# Substitutions in a minibinder against a clostridial DUF4304 protein

The target was a DUF4304 domain-containing protein from Clostridia.

Target sequence: MKDIDVKETMHEMMLRQMGAEVTCFLGKQCFVKFNKDGYEITYTYNINLKNKYFLQRIKPYPMSAGVFENLKDVVEMIKIDVEQFENVIKSGKFDKFLDINIKILEAARNLEDLFLYYKVDENVFDDLLKQIDIVKKKISDNAIPDKRVYFKKDPESL

Starting minibinder sequence: RKEEYKEILRFLVKELGGDNAVREAAEVLTAQLTNGIDSPAERRRVTQAILDAAEEVARELRAQ

A model of the two together, with the target as the first chain:
């Protein structure tokens, strides 16, 4: 067994100790599932041809989390992400949090279909731009420093 | 190869569930397996192999 294979087995065990169900295919493609208070939080990762680890979150809503130099960093990213979801679950606002994020993803898909399949008048396009700017401003305006509750990692976009 | 892709796709479809599970599974697997491939031709070949496998999985599910 190569040193890489031993480290991968150790990190799979760490994820299971964190409460995850871990399923791996040929030791290269792994699916990680947590159940926190009935909410599923799931990830997949693999080692790519450049020996880097590619991590995706699938549930509760999709996120491409990036490419990592080692599995230790993947496990740490999952740990942080799960901790942040647990905080939202404990706040009692998780359903609203999901509804907003899912609707944003659906709107993005709907917008693409509108543009690719229909003739769209300029005034409709301008109004959509205006409404999106309003939503973005409302989000950024509510990133109030005194209301911050997670400090182990800084926000990437706010 | 296709049989390996189908095995992973069946697993992902089961885990994802819902009306779009096959499409979502294919998107996930494509992103996972094409990450780190620099050649556009190789990326297209892998992507097409996954789509072909996904179509076969979709046909299997409809036959049930």
């Amino acid at each position: 067994m190569k040193d890489i294979d031993v480290k991968e087995t150790m990190h799979e065990m760490m994820l299971r100790q964190m409460g995850a169900e871990v399923t791996c295919f040929l030791g290269k493609q792994c699916f990680v599932k947590f159940n926190k208070d009935g909410y599923e939080i799931t990830y997949t990762y693999n080692i790519n041809l450049k020996n880097k680890y590619f991590l995706q979150r699938i549930k509760p809503y999709p996120m491409s989390a990036g490419v990592f130099e080692n599995l230790k960093d993947v496990v740490e990213m999952i740990k942080i992400d799960v901790e942040q979801f647990e905080n939202v679950i404990k706040s009692g606002k998780f359903d609203k949090f999901l509804d907003i994020n899912i609707k944003i993803l659906e709107a993005a898909r709907n917008l693409e279909d509108l543009f690719l399949y229909y003739k769209v008048d300029e005034n409709v396009f301008d109004d959509l731009l205006k409404q999106i700017d309003i939503v973005k401003k409302k989000i950024s305006d509510n990133a109030i420093p005194d209301k911050r509750v997670y400090f182990k990692k800084d926000p990437e976009s706010l | 190869r296709k049989e390996e892709y189908k095995e992973i796709l069946r697993f992902l479809v089961k885990e994802l569930g819902g009306d779009n599970a096959v499409r979502e599974a294919a998107e996930v697997l494509t992103a996972q397996l094409t990450n780190g491939i620099d050649s556009p031709a190789e990326r297209r070949r892998v992507t097409q192999a996954i789509l072909d496998a996904a179509e076969e999985v979709a046909r299997e599910l409809r036959a049930q």

All structures and binding effects reported here were computed, not measured.

## Trial 1: asparagine 35 to isoleucine

Binder Asn35, a loop residue that hydrogen-bonded to target Asn48 and lay against target Phe54, was changed to isoleucine. The variant showed poorer predicted binding than the starting design, which remained the best design so far. No reliable binding arrangement emerged. An isoleucine side chain cannot form hydrogen bonds, so losing the link to target Asn48 was a plausible cause.

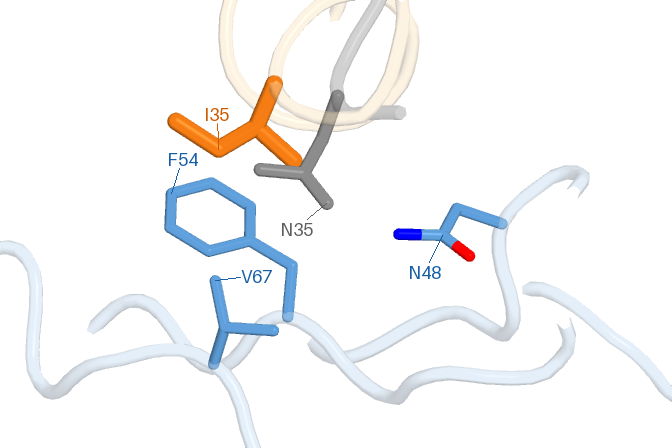
Asparagine 35 to isoleucine, with the old side chain in gray, the new one in orange, and target Asn48, Phe54 and Val67 in blue. Each close-up shows one of several predicted models, with close polar atoms joined by dashes; the discussion ignores those that don't recur across predictions.

## Trial 2: glutamine 32 to histidine

Histidine replaced Gln32 in binder helix 2, which nestled among target Gln29, Thr44, Tyr45, Asn46, Phe54 and Gln56 in a network of hydrogen bonds. The substitution was classified as reducing predicted affinity and was dropped. The variant could not be placed with confidence; a rigid ring may have fitted this site less well than a flexible chain.

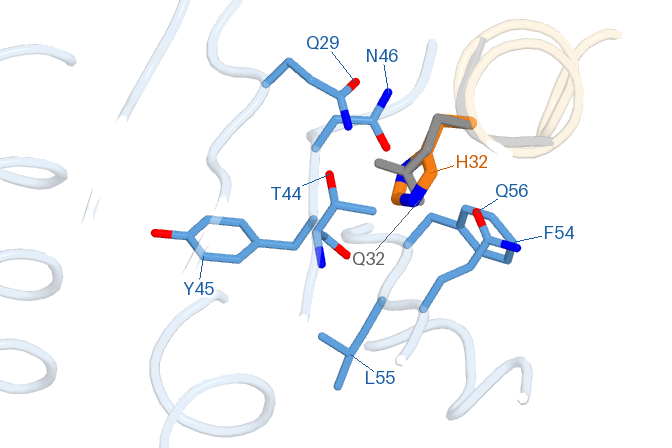
Glutamine 32 to histidine, shown with target Gln29, Thr44, Asn46, Phe54 and Gln56.

## Trial 3: leucine 12 to glycine

Leu12 in binder helix 1, which rested against target Phe31, became glycine. This was predicted to leave the binder far less able to bind the target, and leucine was kept. No dependable complex was obtained. Glycine presumably removed the hydrophobic contact and may also have destabilized the helix.

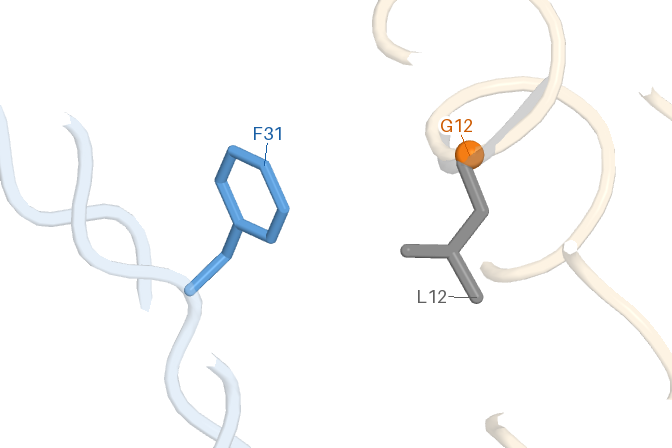
Leucine 12 to glycine beside target Phe31, with the variant superimposed on the earlier design's pose.

## Trial 4: isoleucine 8 to methionine

Ile8 in binder helix 1, in contact with target Phe25, was changed to methionine. After the substitution, predicted affinity roughly held, and the starting design was retained. Methionine reached target Gln29 as well as Phe25, while binder Gln32 lost its packing against target Gln56. These changes may have offset each other.

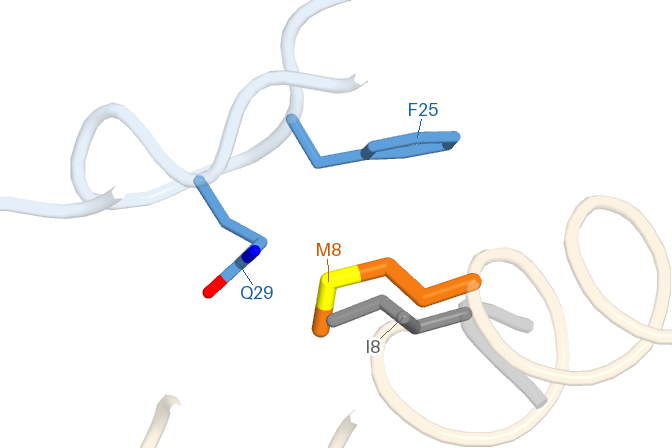
Isoleucine 8 to methionine, shown with target Phe25 and Gln29.

## Trial 5: glutamate 4 to valine

Valine replaced Glu4, which sat early in binder helix 1 and only grazed Leu26 in a target loop. Predicted affinity afterward was essentially unchanged, and the substitution was not adopted. Valine settled against target Leu26, but this added hydrophobic contact apparently contributed little.

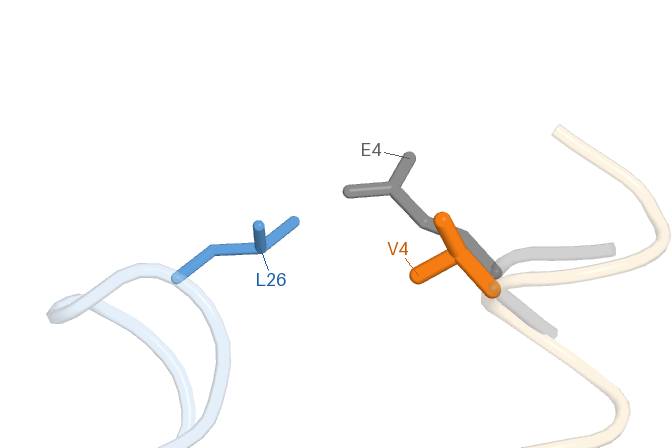
Glutamate 4 to valine, shown with target Leu26.

## Trial 6: glycine 36 to tryptophan

Binder Gly36, a loop residue in marginal contact with target Asn48, Leu49 and Lys50, became tryptophan. The variant showed poorer predicted binding and was set aside. Its position on the target was uncertain. The large indole may have crowded the site, or the binder loop may have needed the backbone freedom of glycine.

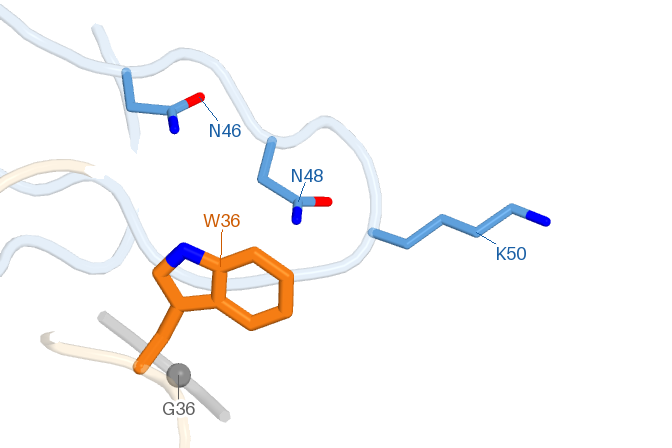
Glycine 36 to tryptophan, shown with target Asn46, Asn48 and Lys50.

## Trial 7: glutamate 15 to aspartate

Aspartate replaced Glu15 in binder helix 1, which lay against target Phe31, formed a salt bridge with target Lys33 and made a backbone hydrogen bond to target Lys59. The mutant was classified as strongly affinity-reducing in the prediction and was discarded. Its contacts could not be assigned reliably. Aspartate keeps the charge but is a methylene shorter, suggesting that reach mattered.

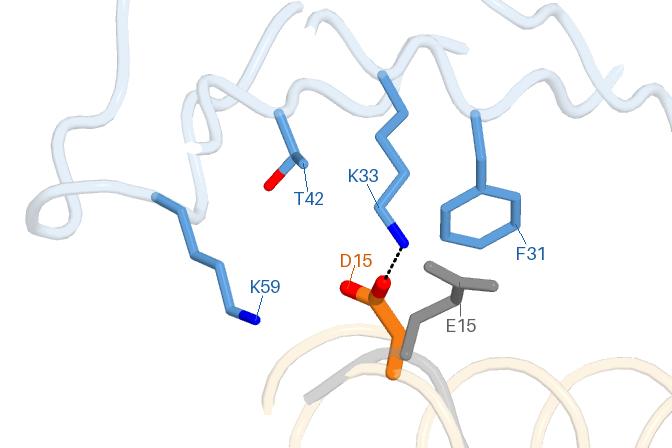
Glutamate 15 to aspartate, shown with target Phe31, Lys33, Thr42 and Lys59.

## Trial 8: glutamate 15 to glutamine

Binder Glu15, the salt-bridge partner of target Lys33, was next changed to glutamine. The variant was expected to be much less able to bind the target, so glutamate stayed. No convincing bound arrangement was found. Glutamine preserves the length but removes the charge; together with the aspartate result, this implied that the position needed both.

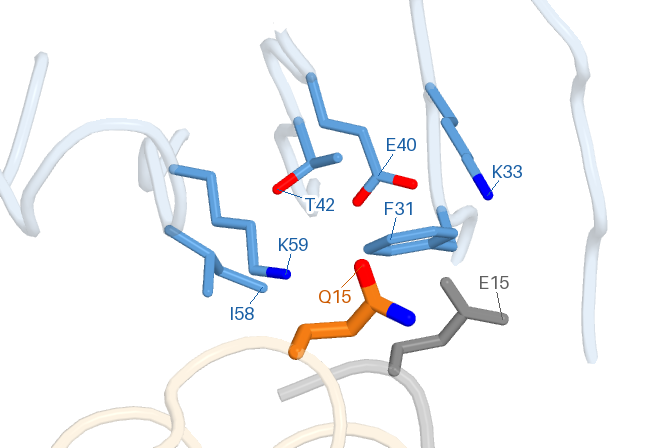
Glutamate 15 to glutamine, shown with target Phe31, Lys33, Glu40, Thr42, Ile58 and Lys59.

## Trial 9: isoleucine 8 to threonine

Binder Ile8, which leaned on target Phe25, was replaced by the smaller, polar threonine. Computed affinity held about level as a result, and isoleucine was retained. Threonine only brushed target Phe25 and Gln29. Binder Val28 gained a backbone hydrogen bond to target Gln56, binder Ala31 met target Phe54, and binder Gln32 traded hydrogen bonds with target Asn46 and Gln56 for one with Thr44. These helix 2 adjustments may have compensated.

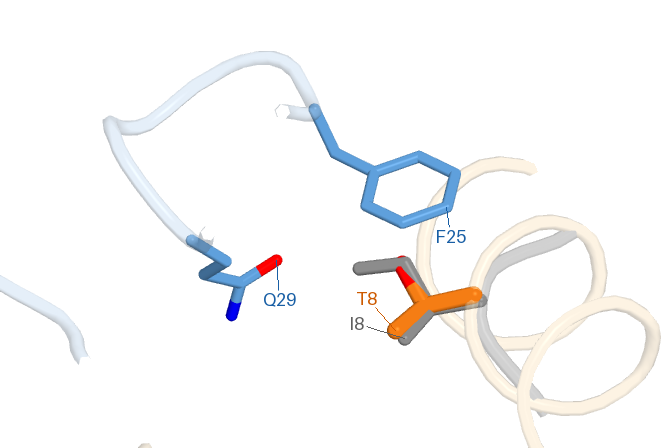
Isoleucine 8 to threonine, shown with target Phe25 and Gln29.

## Trial 10: isoleucine 8 to glutamate

Glutamate was placed at binder position 8, where isoleucine contacted target Phe25. Modelled affinity after this substitution was about the same, and the starting design stood. Glutamate still touched target Phe25. Binder Ala31 gained contact with target Phe54, while binder Gln32 lost hydrogen bonds to target Gln29 and Gln56. Position 8 appeared tolerant of quite different chemistries.

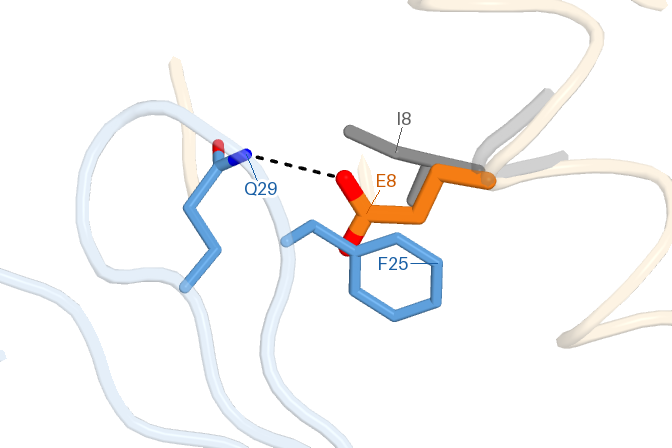
Isoleucine 8 to glutamate, shown with target Phe25 and Gln29.

## Trial 11: glutamine 32 to glutamate

Binder Gln32, which hydrogen-bonded to target Gln29 and Gln56 and to the target backbone at Asn46 and Phe54, became glutamate. The variant showed far poorer predicted binding and was rejected. No trustworthy complex resulted. Because the two residues have nearly the same shape, the likely cost was confining a negative charge among uncharged target residues.

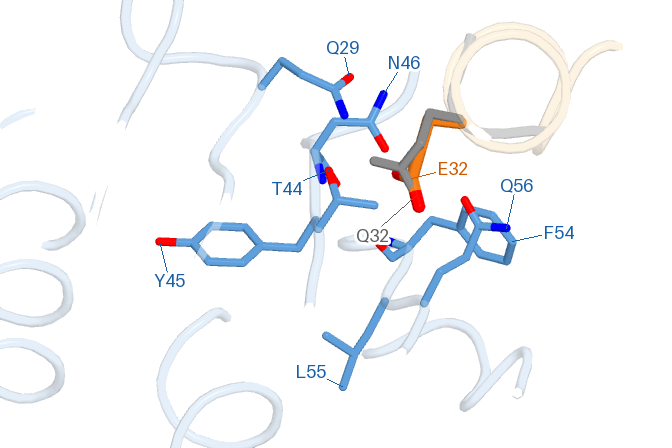
Glutamine 32 to glutamate, superimposed on the earlier design's pose, with target Gln29, Thr44, Asn46, Phe54 and Gln56.

## Trial 12: glutamine 32 to methionine

Methionine replaced binder Gln32, whose amide anchored the hydrogen-bond network with the target strands. The substitution was classified as enhancing predicted affinity, and the variant became the best design so far.

Met32 fitted against target Gln29, Thr44 and Asn46 and kept the backbone hydrogen bond to Asn46, although the side-chain hydrogen bonds were gone. Binder Val28 gained a backbone hydrogen bond to target Gln56, and binder Ala31 and Leu33 gained contacts with target Phe54 and Gln29, respectively. A neutral, flexible side chain that is easier to withdraw from water than glutamine may have let helix 2 seat more favorably.

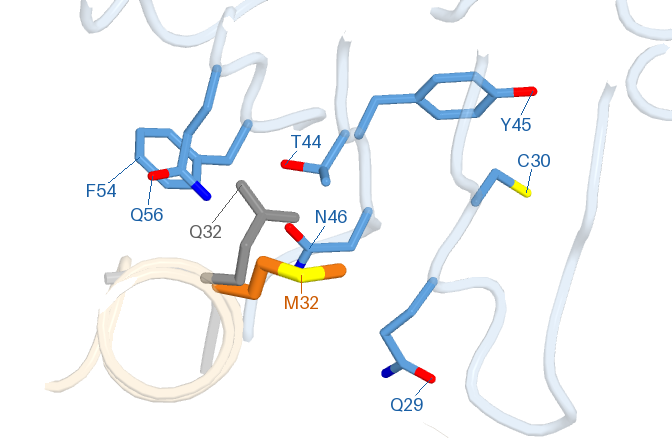
Glutamine 32 to methionine, shown with target Gln29, Thr44, Asn46, Phe54 and Gln56.

## Trial 13: alanine 41 to glutamate

In the Met32 design, Ala41 of binder helix 3, which had no persistent target contact, became glutamate. This was predicted to leave the binder about as able to bind as before and was not carried forward. Glutamate likewise made no lasting contact, probably explaining the neutral result, although binder Ile8 lost a contact with target Gln29.

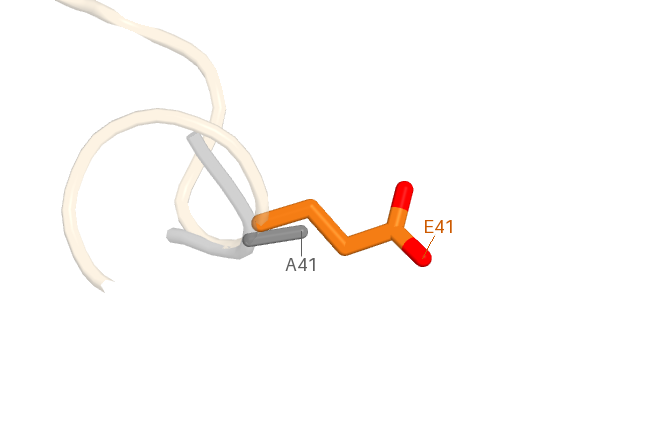
Alanine 41 to glutamate, with no target residue near enough to be drawn.

## Trial 14: glutamate 15 to leucine

Leucine replaced binder Glu15, which still engaged target Phe31, Lys33 and Lys59. As a result, predicted affinity decreased, and glutamate was kept. Leucine retained only the backbone hydrogen bond to target Lys59. Binder Ile8 and Met32 gained contacts with target Phe31, but these apparently could not make up for the salt bridge.

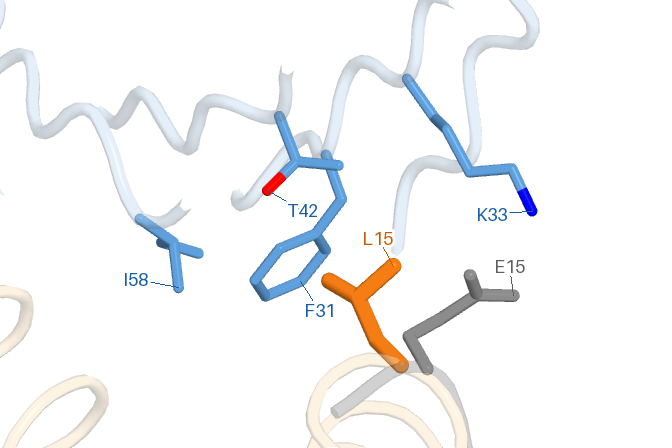
Glutamate 15 to leucine, shown with target Phe31, Lys33, Thr42 and Ile58.

## Trial 15: phenylalanine 11 to alanine

Phe11 in binder helix 1, which spanned target Thr23, Phe25 and Phe31, was changed to alanine. Predicted affinity afterward was greatly reduced, and the substitution was dropped. Alanine still touched both target phenylalanines but not Thr23. Binder Val28 and Leu33 lost contact with target Ile58 and Gln29, respectively, although binder Leu16 met Ile58. A methyl group probably covered too little of this aromatic patch.

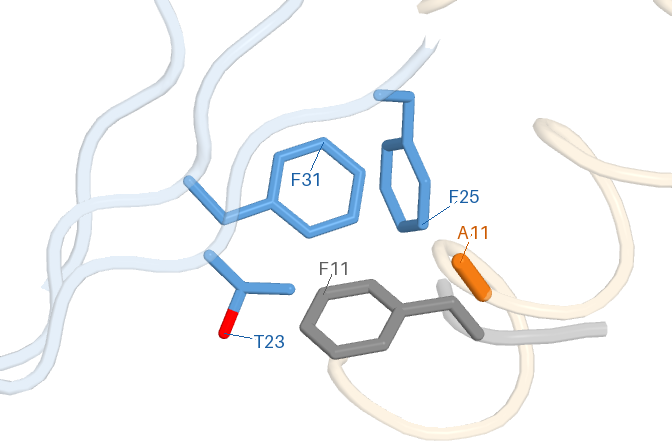
Phenylalanine 11 to alanine, shown with target Thr23, Phe25 and Phe31.

## Trial 16: glutamate 15 to tyrosine

Binder Glu15, lying against target Phe31 and paired with target Lys33, became tyrosine. The variant showed poorer computed binding than the best design so far and was not kept. Tyrosine contacted target Lys33 and Thr42 and preserved the backbone bond to Lys59, while binder Val28 lost its bond to target Gln56. Contact with the lysine seemed an inadequate substitute for pairing with its charge.

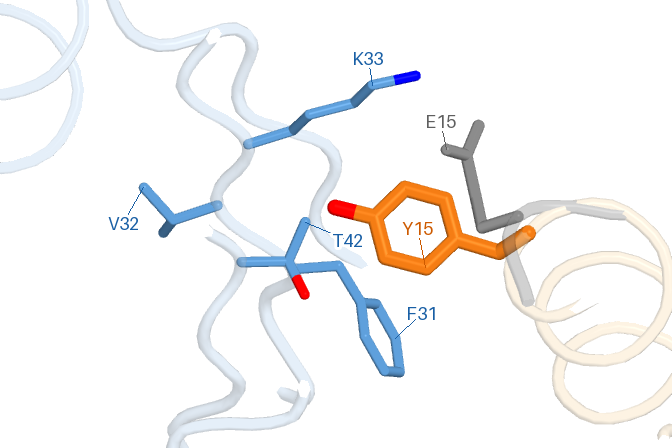
Glutamate 15 to tyrosine, shown with target Phe31, Val32, Lys33 and Thr42.

## Trial 17: glutamate 15 to proline

Proline replaced binder Glu15, which held target Lys33 through its side chain and Lys59 through its backbone. The mutant was classified as sharply reducing predicted affinity and was discarded. Its binding mode was unresolved. Besides removing the charge, proline lacks a backbone amide hydrogen and may have distorted helix 1.

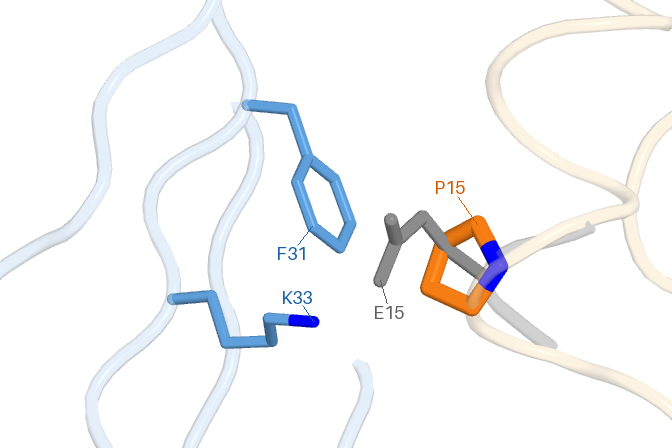
Glutamate 15 to proline, superimposed on the earlier design's pose, with target Phe31 and Lys33.

## Trial 18: leucine 33 to glutamine

Leu33 in binder helix 2, which rested against target Gln29, was changed to glutamine. The substitution was predicted to leave the binder better able to bind the target, and it joined Met32 in the best design so far. Gln33 hydrogen-bonded to target Gln29, while binder Ile8 lost contact with that residue. The target's polar amide was probably better served by another amide than by a hydrocarbon.

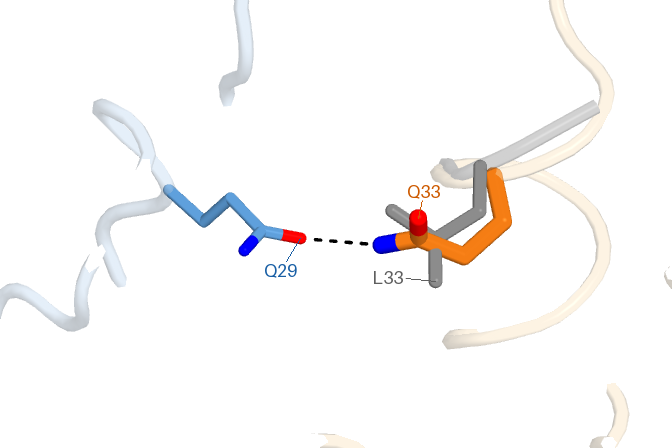
Leucine 33 to glutamine, shown with target Gln29.

## Trial 19: glutamate 15 to isoleucine

In the design carrying Met32 and Gln33, isoleucine replaced binder Glu15, which contacted target Phe31, Lys33 and Lys59. Predicted affinity consequently fell steeply, and glutamate was retained. Isoleucine touched target Phe31 and Thr42 and kept the backbone bond to Lys59, but the salt bridge disappeared, as did the bond between binder Gln33 and target Gln29. These losses, perhaps compounded by a β-branched residue in a helix, likely explained the decline.

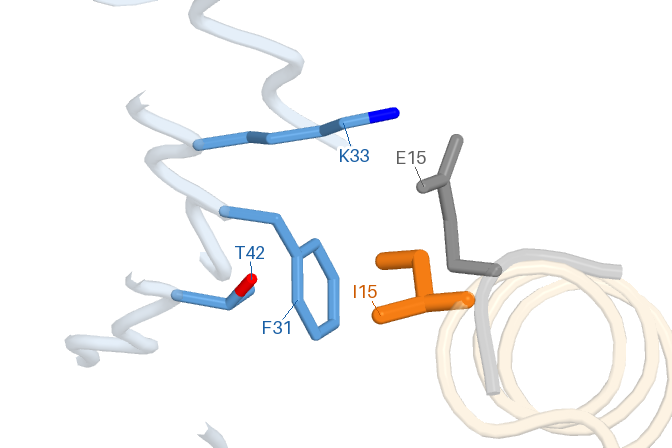
Glutamate 15 to isoleucine, shown with target Phe31, Lys33 and Thr42.

## Final design and predicted preferences of the target

The best design overall combined glutamine 32 to methionine with leucine 33 to glutamine. It was predicted to bind far better than the starting design, and its interface was modelled with confidence.

Final sequence: RKEEYKEILRFLVKELGGDNAVREAAEVLTAMQTNGIDSPAERRRVTQAILDAAEEVARELRAQ

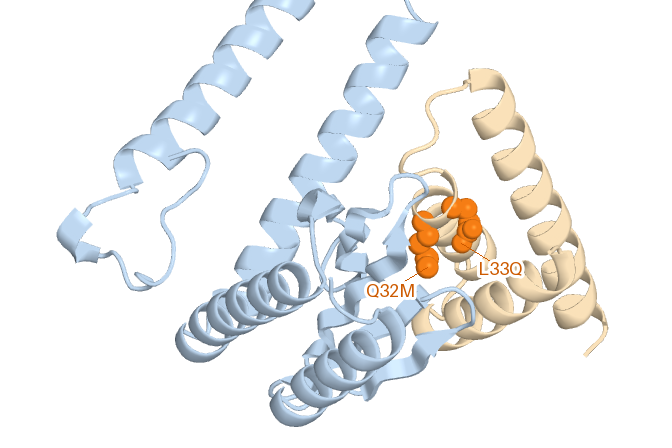
The whole final complex, with the target in pale blue, the binder in pale orange and the side chains that differ from the start as orange spheres.

In binder helix 1, the predictions favored substantial hydrophobic side chains at positions 11 and 12, with phenylalanine and leucine together covering the target patch around Phe25 and Phe31. Position 15 favored glutamate over every alternative tried, apparently for having both the charge and the reach to pair with target Lys33.

In binder helix 2, they favored a flexible, uncharged methionine at position 32, against target Gln29, Thr44 and Asn46, and a hydrogen-bonding glutamine at position 33. In the following loop, asparagine was preferred at position 35, opposite target Asn48, and glycine at position 36, although each was compared with only one alternative. Binder Glu7, Val28, Ala31, Ile37 and Asp38 also contacted the target, the last through a salt bridge with target Lys50, but their importance was untested.

Binder positions 4, 8 and 41 tolerated the substitutions tried without clear benefit. The predictions argued against truncating residue 11 or 12, shortening or neutralizing residue 15, placing histidine or a negative charge at position 32, and introducing bulky hydrophobic residues at position 35 or 36.